The target is a LysR family transcriptional regulator from Bacillota.

Target sequence: MELNQLEYFRTLAQIQHFTQAAKELHITQPALSLSIAKLEDELGVSLFERQGRKVCLNRYGEIFLKRIETALIEIEKGKQELLEELNPV

Starting nanobody, numbered sequentially along its chain: EVQLVESGGGLVQAGGSLRLSCAASGSTGTIIAERWYRQAPGKQRELVASILMDGMERYVDSVKGRFTISRDNAENTLYLQMNSLKPEDTAVYYCWDQYYDDDSADYWGQGTQVTVSS

A model of the two together, with the target as the first chain:
């Protein structure tokens, strides 16, 4: 499981379209799709279901996103604390 | 549009074998991922096995060493070889394909029944 897979998962969950989410992430649509497939295979569950033309979180996706958002925020906080140490007042 | 048709299901004695097939027609794109799912009566659909375009295979623990996923590119057909079948493998088995095209569109088969008697 890689950090980029978790970031891609969060972005797809927000945007609900592979093509648009890939554009926001500055990657190709196939790269996003493969990254999500690998994450789902590692977890042993699907995280999304298609509702019409939208890609929506399913129940497993909702559970996972709740934890992943917190984890990504903590990682970002850690990075910011290091940058503040490098740029003292 | 892509259509997926499963076949090869049926009634088999415990310890027996079956090979499921999933034939794709109308396909126009490169496949990202293919999976077999199953759903027993009163249970949620669960992942059984997957194969990704990079050749990585994954299996749910309950079928490891007994089931093998494979693909015949010439026939555009996905297989699930099921050996050492147990009554708890009784379910409707579904194939699933995801393509690059059309916003990474995914498709489900109609399902094939597998029944394992003791």
């Amino acid at each position: 499981m890689e950090l980029n897979q978790l970031e891609y998962f969060r972005t797809l969950a927000q945007i609900q379209h592979f093509t648009q989410a890939a554009k926001e992430l500055h990657i190709t649509q196939p790269a996003l799709s493969l990254s999500i497939a690998k994450l789902e295979d590692e977890l042993g569950v699907s995280l999304f279901e298609r509702q019409g033309r939208k890609v929506c979180l399913n129940r497993y996706g909702e559970i996972f996103l709740k934890r992943i958002e917190t984890a990504l925020i903590e990682i970002e906080k850690g990075k910011q604390e290091l940058l503040e140490e490098l740029n003292p007042v | 549009e892509v259509q997926l048709v499963e076949s090869g299901g049926g009634l088999v004695q415990a310890g027996g074998s079956l090979r499921l097939s999933c034939a794709a027609s109308g396909s126009t794109g490169t496949i990202i991922a293919e999976r077999w799912y199953r759903q027993a009566p009163g249970k949620q659909r669960e992942l059984v096995a997957s194969i990704l375009m990079d050749g990585m295979e994954r299996y749910v623990d309950s079928v490891k060493g007994r089931f093998t996923i494979s693909r015949d590119n010439a026939e555009n057909t996905l297989y699930l070889q099921m050996n050492s079948l147990k009554p708890e493998d009784t379910a409707v088995y579904y194939c699933w394909d995801q393509y690059y095209d059309d916003d990474s569109a995914d498709y489900w088969g109609q399902g094939t029944q597998v029944t394992v008697s003791s």

Nothing here is measured experimentally; both the structures and the effects on binding are computational predictions.

Problem: Q98, in the binder's CDR3 loop, only grazes target F18 and S33. Is predicted binding enhanced by the Q98I variant?

Solution: No, it is greatly diminished, and the starting nanobody remains the parent sequence. The design cannot be placed reliably on the target, and glutamine's faint contacts do little to explain so large a loss.

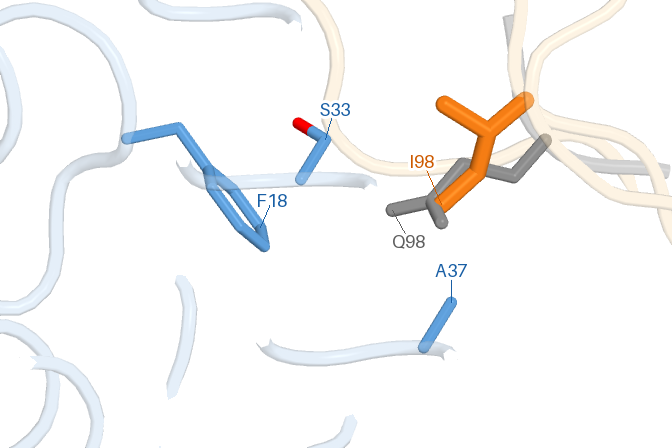
Q98I is shown with the old side chain in gray, the new one in orange, and target F18, S33 and A37 in blue. Throughout, dashed lines are the polar contacts of just the one model drawn; the discussion ignores those that don't recur across predictions.

Problem: Consider I32R, which replaces a CDR1 isoleucine resting against target S33. Does it raise, lower, or preserve predicted binding?

Solution: It lowers it sharply. No convincing complex emerges, perhaps because a long, charged arginine fits poorly where a compact hydrophobic side chain meets the target's helix.

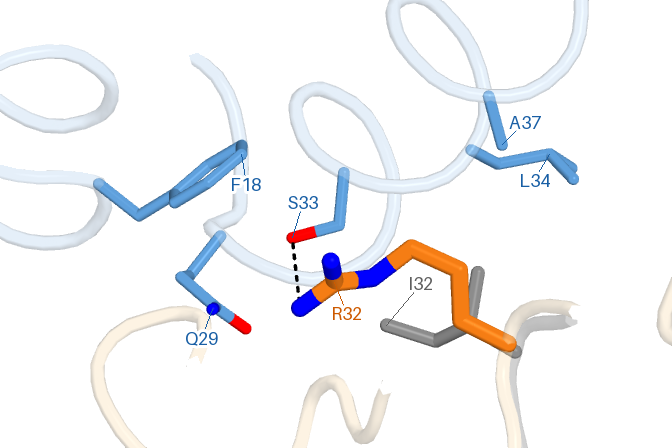
I32R is shown with target F18, Q29, S33, L34 and A37.

Problem: S104 in CDR3 touches target F18 and hydrogen bonds to target Q29 and S33, while its backbone bonds to target R50. Does S104I make this a better binder in the predictions?

Solution: Yes, it does, and S104I enters the parent sequence. Isoleucine nestles against target F18, Q29 and S33, with a backbone hydrogen bond to Q29. Binder Q98 now bonds to target S33, while binder I32 and Y100 gain contact with target P30 and Q29, respectively. The closer packing probably outweighs what binder D103 loses with target F18 and the T19 backbone.

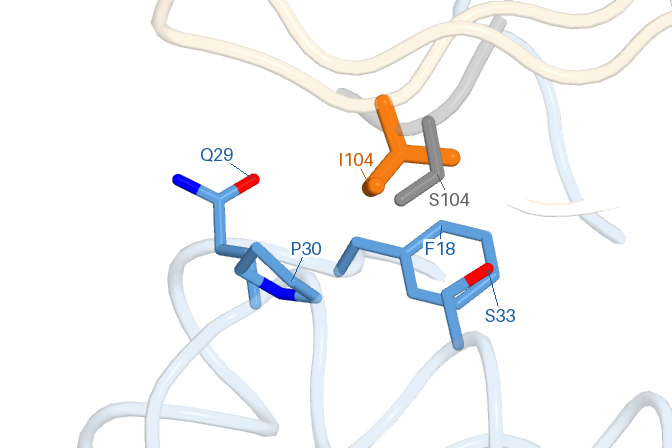
S104I is shown with target F18, Q29, P30 and S33.

Problem: The binder's I104 now lies against target F18, Q29 and S33. How would I104M change the modelled engagement with the target?

Solution: It weakens it severely, leaving no dependable binding arrangement. Methionine is also hydrophobic, so the site seems to need isoleucine's shorter, branched shape as well.

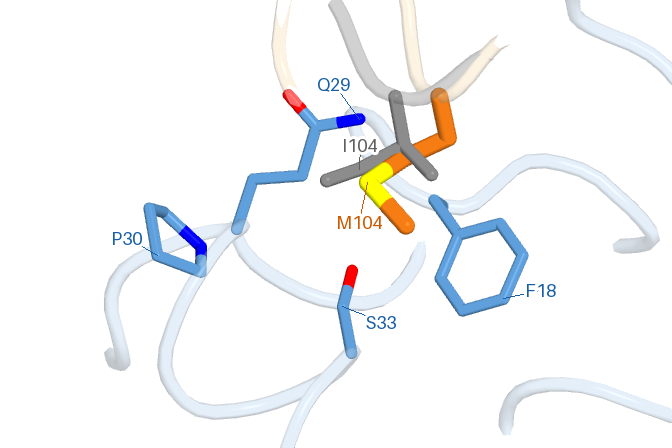
I104M is shown with target F18, Q29, P30 and S33.

Problem: In the parent sequence, Q98 hydrogen bonds to target S33. Can you tell whether Q98Y improves predicted affinity?

Solution: No, predicted affinity drops steeply. Tyrosine touches target S33 without bonding to it, and binder D102, D103 and D106 lose contacts with target Q29, T19 and R50, respectively. Together with Q98I, this suggests that a slender, polar side chain here helps seat CDR3.

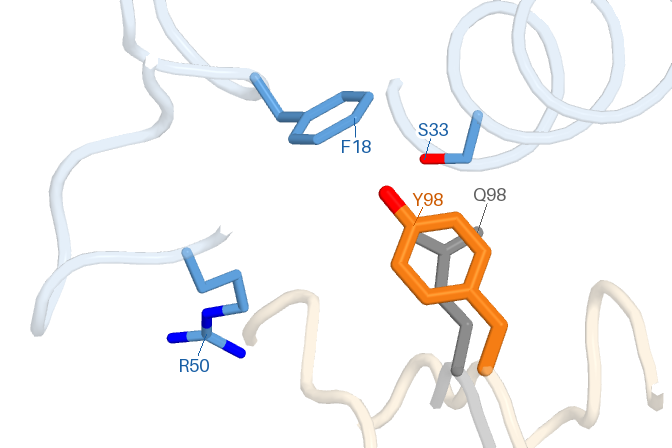
Q98Y is shown with target F18, S33 and R50.

Problem: L52 in CDR2 leans on target L34 and K38. If we introduce L52W, should we expect the binder to improve?

Solution: No, expect a large decline. The binder's position becomes uncertain, plausibly because tryptophan's double ring overfills the space that leucine occupies along the helix.

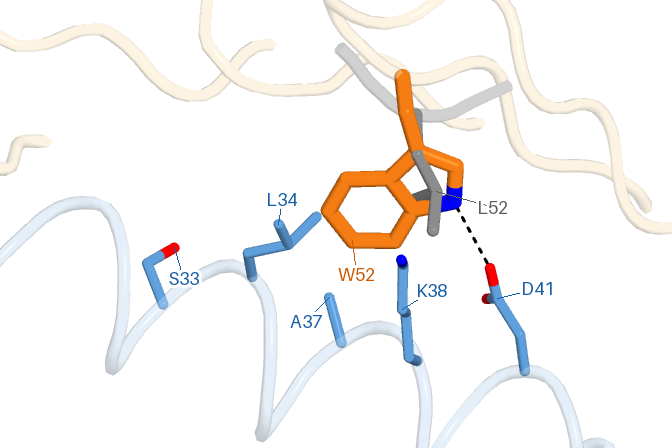
L52W is shown with target S33, L34, A37, K38 and D41.

Problem: Y100 in CDR3 lies across target Q29 and P30. Is computed binding enhanced by the Y100M variant?

Solution: No, it is diminished. Methionine keeps contact with target P30 but loses Q29. Although binder M56 reaches target K38, binder I32, I104 and D106 each give up an interaction. A flat ring probably covers this patch better than a flexible chain.

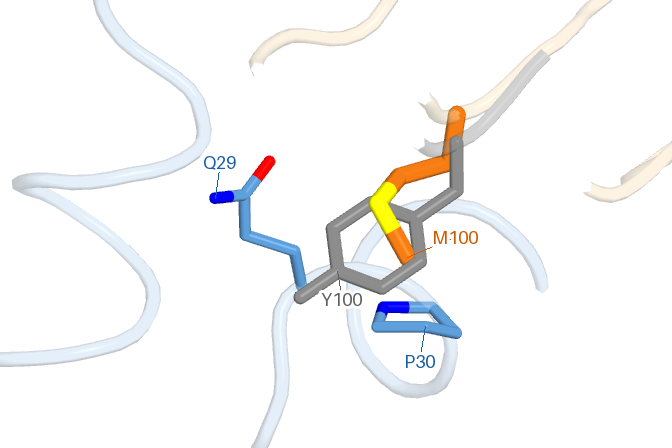
Y100M is shown with target Q29 and P30.

Problem: Consider S50Y, at a CDR2 serine that hydrogen bonds to target D41. Does it raise, lower, or preserve predicted binding?

Solution: It lowers it greatly, and no trustworthy bound structure results. Tyrosine also carries a hydroxyl, but at the end of a ring that is probably too large for this spot.

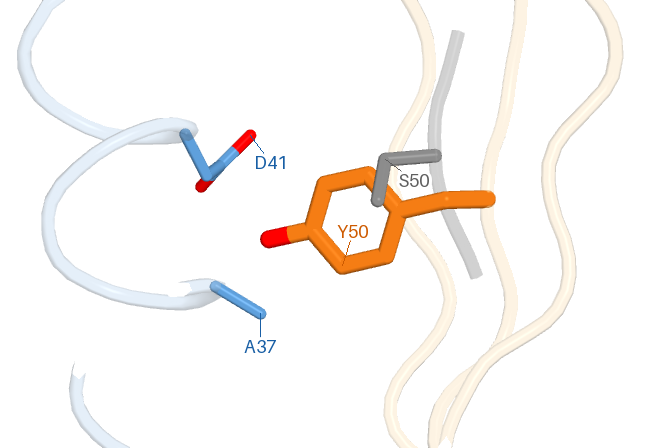
S50Y is shown with target A37 and D41.

Problem: D102 in CDR3 hydrogen bonds to target Q29 through its backbone. Is D102G predicted to make this a better binder?

Solution: Yes, it is, and D102G joins S104I in the parent sequence. Glycine keeps the bond, while binder D106 and W108 lose hydrogen bonds to the backbone of target G52 and R50, respectively. These contacts do not explain the gain, though removing a charge from a very acidic loop may help.

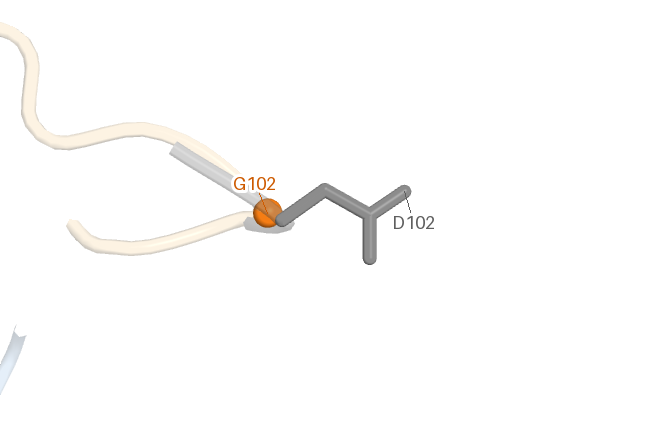
D102G is shown with no target residue close enough to draw.

Problem: D103 in CDR3 forms a salt bridge with target R53. How would D103Q change the modelled engagement?

Solution: It leaves it about the same, so the parent sequence keeps D103. Glutamine hydrogen bonds to target R53, apparently an adequate substitute for the charge pair.

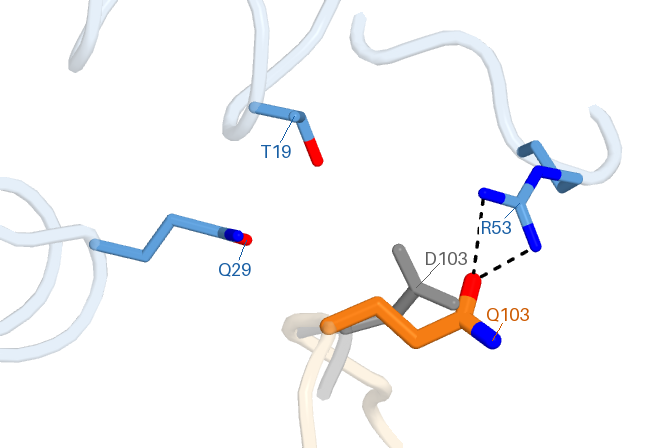
D103Q is shown with target T19, Q29 and R53.

Problem: With D102G in place, binder S50 still hydrogen bonds to target D41. Would you say that S50Y improves predicted affinity in this setting?

Solution: No, predicted affinity again falls sharply, with no reliable placement on the target. A mutation in CDR3 presumably makes no extra room for a ring in CDR2.

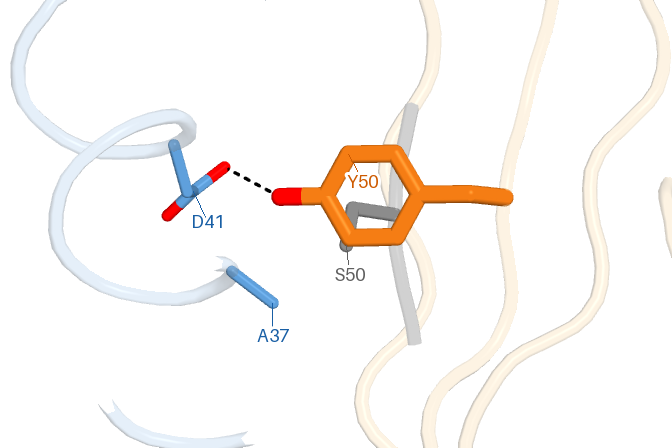
S50Y is shown beside target A37 and D41.

Problem: The binder's Y100 still rests on target Q29 and P30. If we introduce Y100R, should we expect an improvement?

Solution: No, expect a steep decline. The complex is too uncertain for its contacts to be read. Arginine, like methionine, offers length without an aromatic ring, and such rings often pack well against proline.

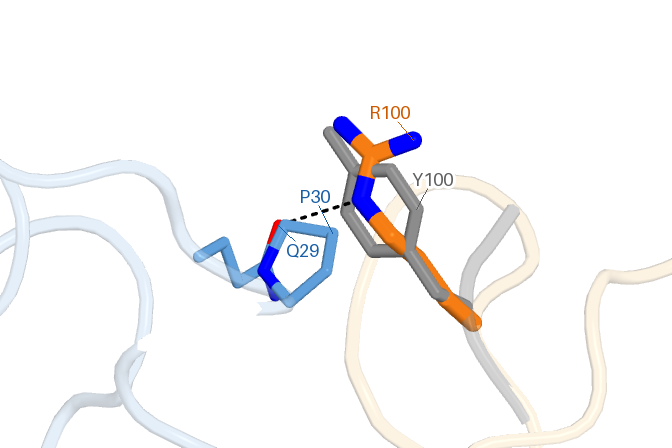
Y100R is shown with target Q29 and P30.

Problem: R58 in CDR2 lies against target D41 and E42. Is predicted binding enhanced by the R58T variant?

Solution: Yes, it is enhanced, and R58T is carried into the parent sequence. Threonine touches only target D41, so the contacts alone do not account for the gain. Arginine makes no salt bridge with either acid, and a shorter side chain may simply cost less to hold in place.

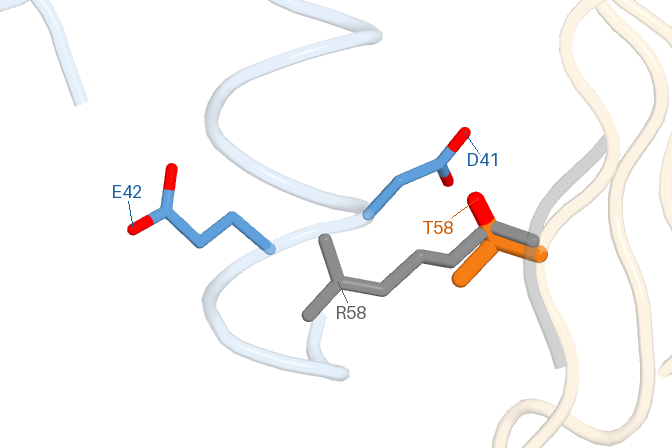
R58T is shown with target D41 and E42.

Problem: Consider S50D, which exchanges the binder serine bonded to target D41 for aspartate. Does it raise, lower, or preserve computed binding?

Solution: It lowers it markedly. The new negative charge sits close to target D41, and binder framework residue L47 loses contact with target G44. Repulsion between the two acids is the likely cause.

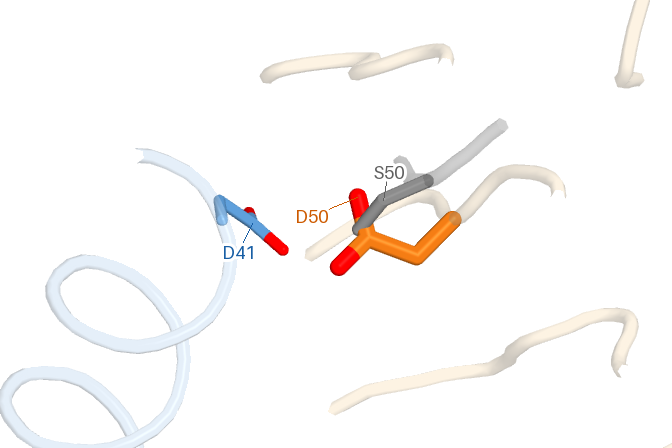
S50D is shown with target D41.

Problem: The backbone of binder G102 hydrogen bonds to target Q29. Does G102A make this a better binder in the predictions?

Solution: No, it is hardly different, and glycine stays. Alanine makes the same backbone bond, suggesting that the earlier gain owes more to removing aspartate than to glycine's special flexibility.

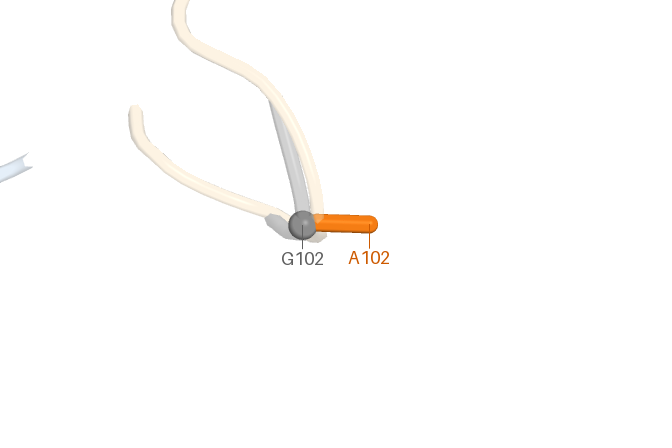
G102A is shown with no target residue near enough to draw.

Problem: In the current parent sequence, D103 hydrogen bonds to target T19. How would D103N change the predicted engagement?

Solution: It leaves it essentially unchanged, and the mutation is not kept. Asparagine only brushes target T19 and Q29, so neither the charge nor the hydrogen bond seems essential here.

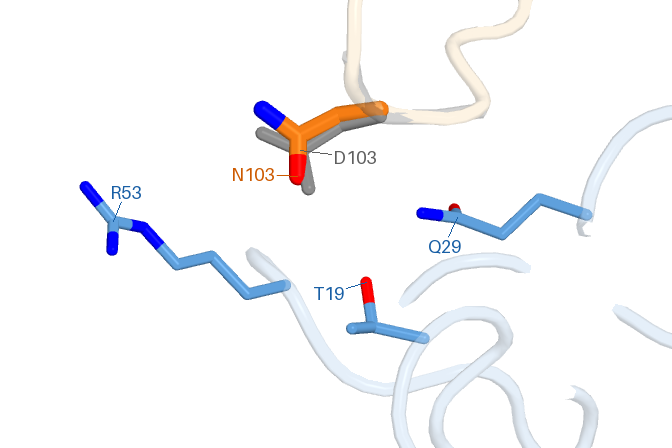
D103N is shown with target T19, Q29 and R53.

Problem: R35 in CDR1 forms salt bridges with target E40 and D41 and hydrogen bonds to the backbone of target A37. Could you tell whether R35Y improves predicted affinity?

Solution: No, predicted affinity plunges, and the design finds no well-defined place on the target. Neutral tyrosine cannot form those salt bridges, so the mutation probably removes a central anchor.

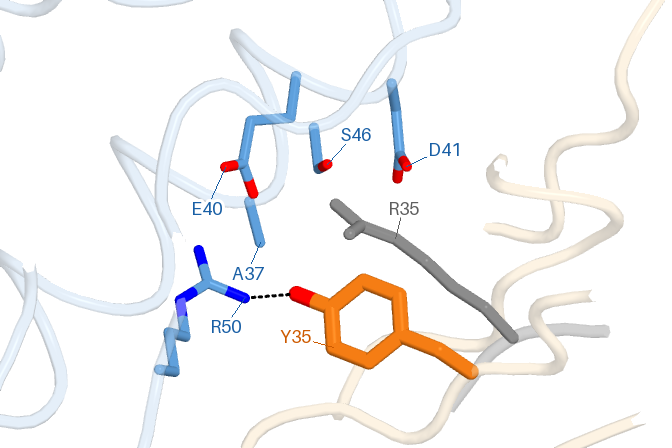
R35Y is shown with target A37, E40, D41, S46 and R50.

Problem: D106 in CDR3 presses against target R50 and forms a salt bridge with it. If we introduce D106S, should we expect the binder to improve?

Solution: No, expect no meaningful change, so D106 stays. Serine still touches target R50 and adds a backbone hydrogen bond with target G52. Target R50 gains contacts with binder W96 and Q98, but loses its bond to the binder's I104 backbone and comes near the like-charged binder R35. The gains and losses appear to cancel.

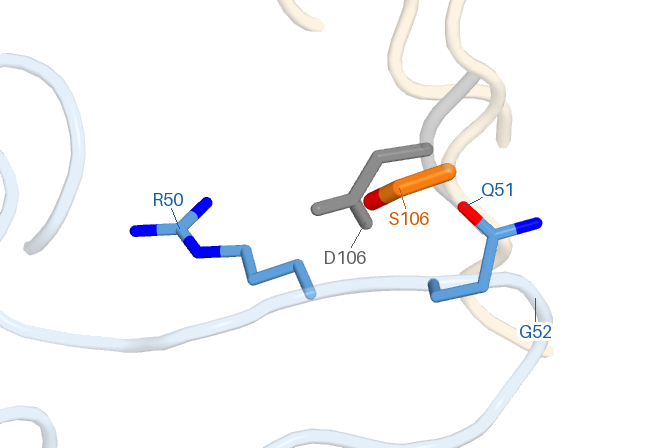
D106S is shown with target R50, Q51 and G52.

Problem: Binder I104 sits against target F18, Q29 and S33, its backbone now bonded to target R50. Is modelled binding enhanced by the I104P variant?

Solution: No, it is greatly diminished. Proline retains all those contacts except the one with target S33, but binder Q98 and G102 lose their hydrogen bonds to target S33 and Q29, respectively. Its rigid ring probably reshapes the loop while filling the site less fully.

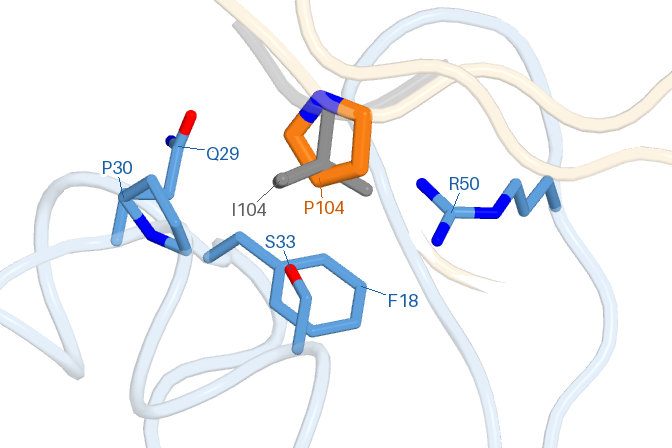
I104P is shown with target F18, Q29, P30, S33 and R50.

The best design combines R58T, D102G and S104I, and is predicted to bind far better than the starting nanobody, with a confidently modelled interface.

Final sequence: EVQLVESGGGLVQAGGSLRLSCAASGSTGTIIAERWYRQAPGKQRELVASILMDGMETYVDSVKGRFTISRDNAENTLYLQMNSLKPEDTAVYYCWDQYYDGDIADYWGQGTQVTVSS

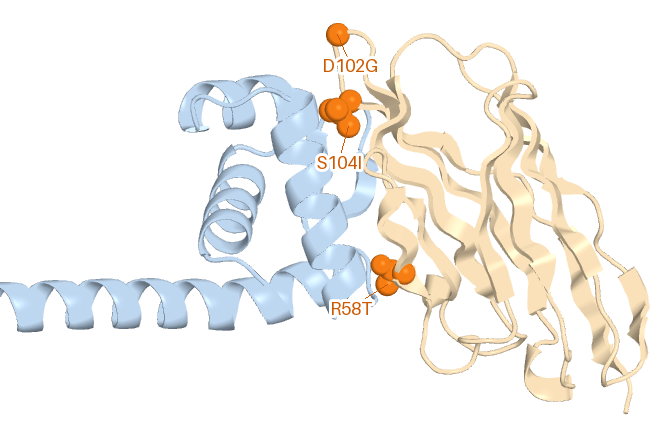
The whole final complex is shown with the target in pale blue, the binder in pale orange, and the side chains that differ from the start as orange spheres.

The predictions favor a binder that closely follows the target's helical face from Q29 to D41. At the acidic end, binder R35 supplies a positive charge for target E40 and D41, and binder S50 offers D41 a small, neutral hydrogen bond donor. Threonine is preferred to arginine at binder position 58. Along the helix, moderately sized hydrophobic side chains suit binder positions 32 and 52.

In CDR3, the predictions favor a branched isoleucine at 104 against target F18, Q29 and S33, a tyrosine ring at 100 over target Q29 and P30, and a polar glutamine at 98 for target S33. Glycine or alanine suits binder position 102, while 103 and 106 tolerate the neutral polar replacements tried.

In the binder, the predictions disfavor bulky rings at 50, 52 and 98, isoleucine at 98, and a negative charge at 50. They also count against arginine at 32, flexible chains in place of the ring at 100, methionine or proline at 104, and trading the charge at 35 for tyrosine.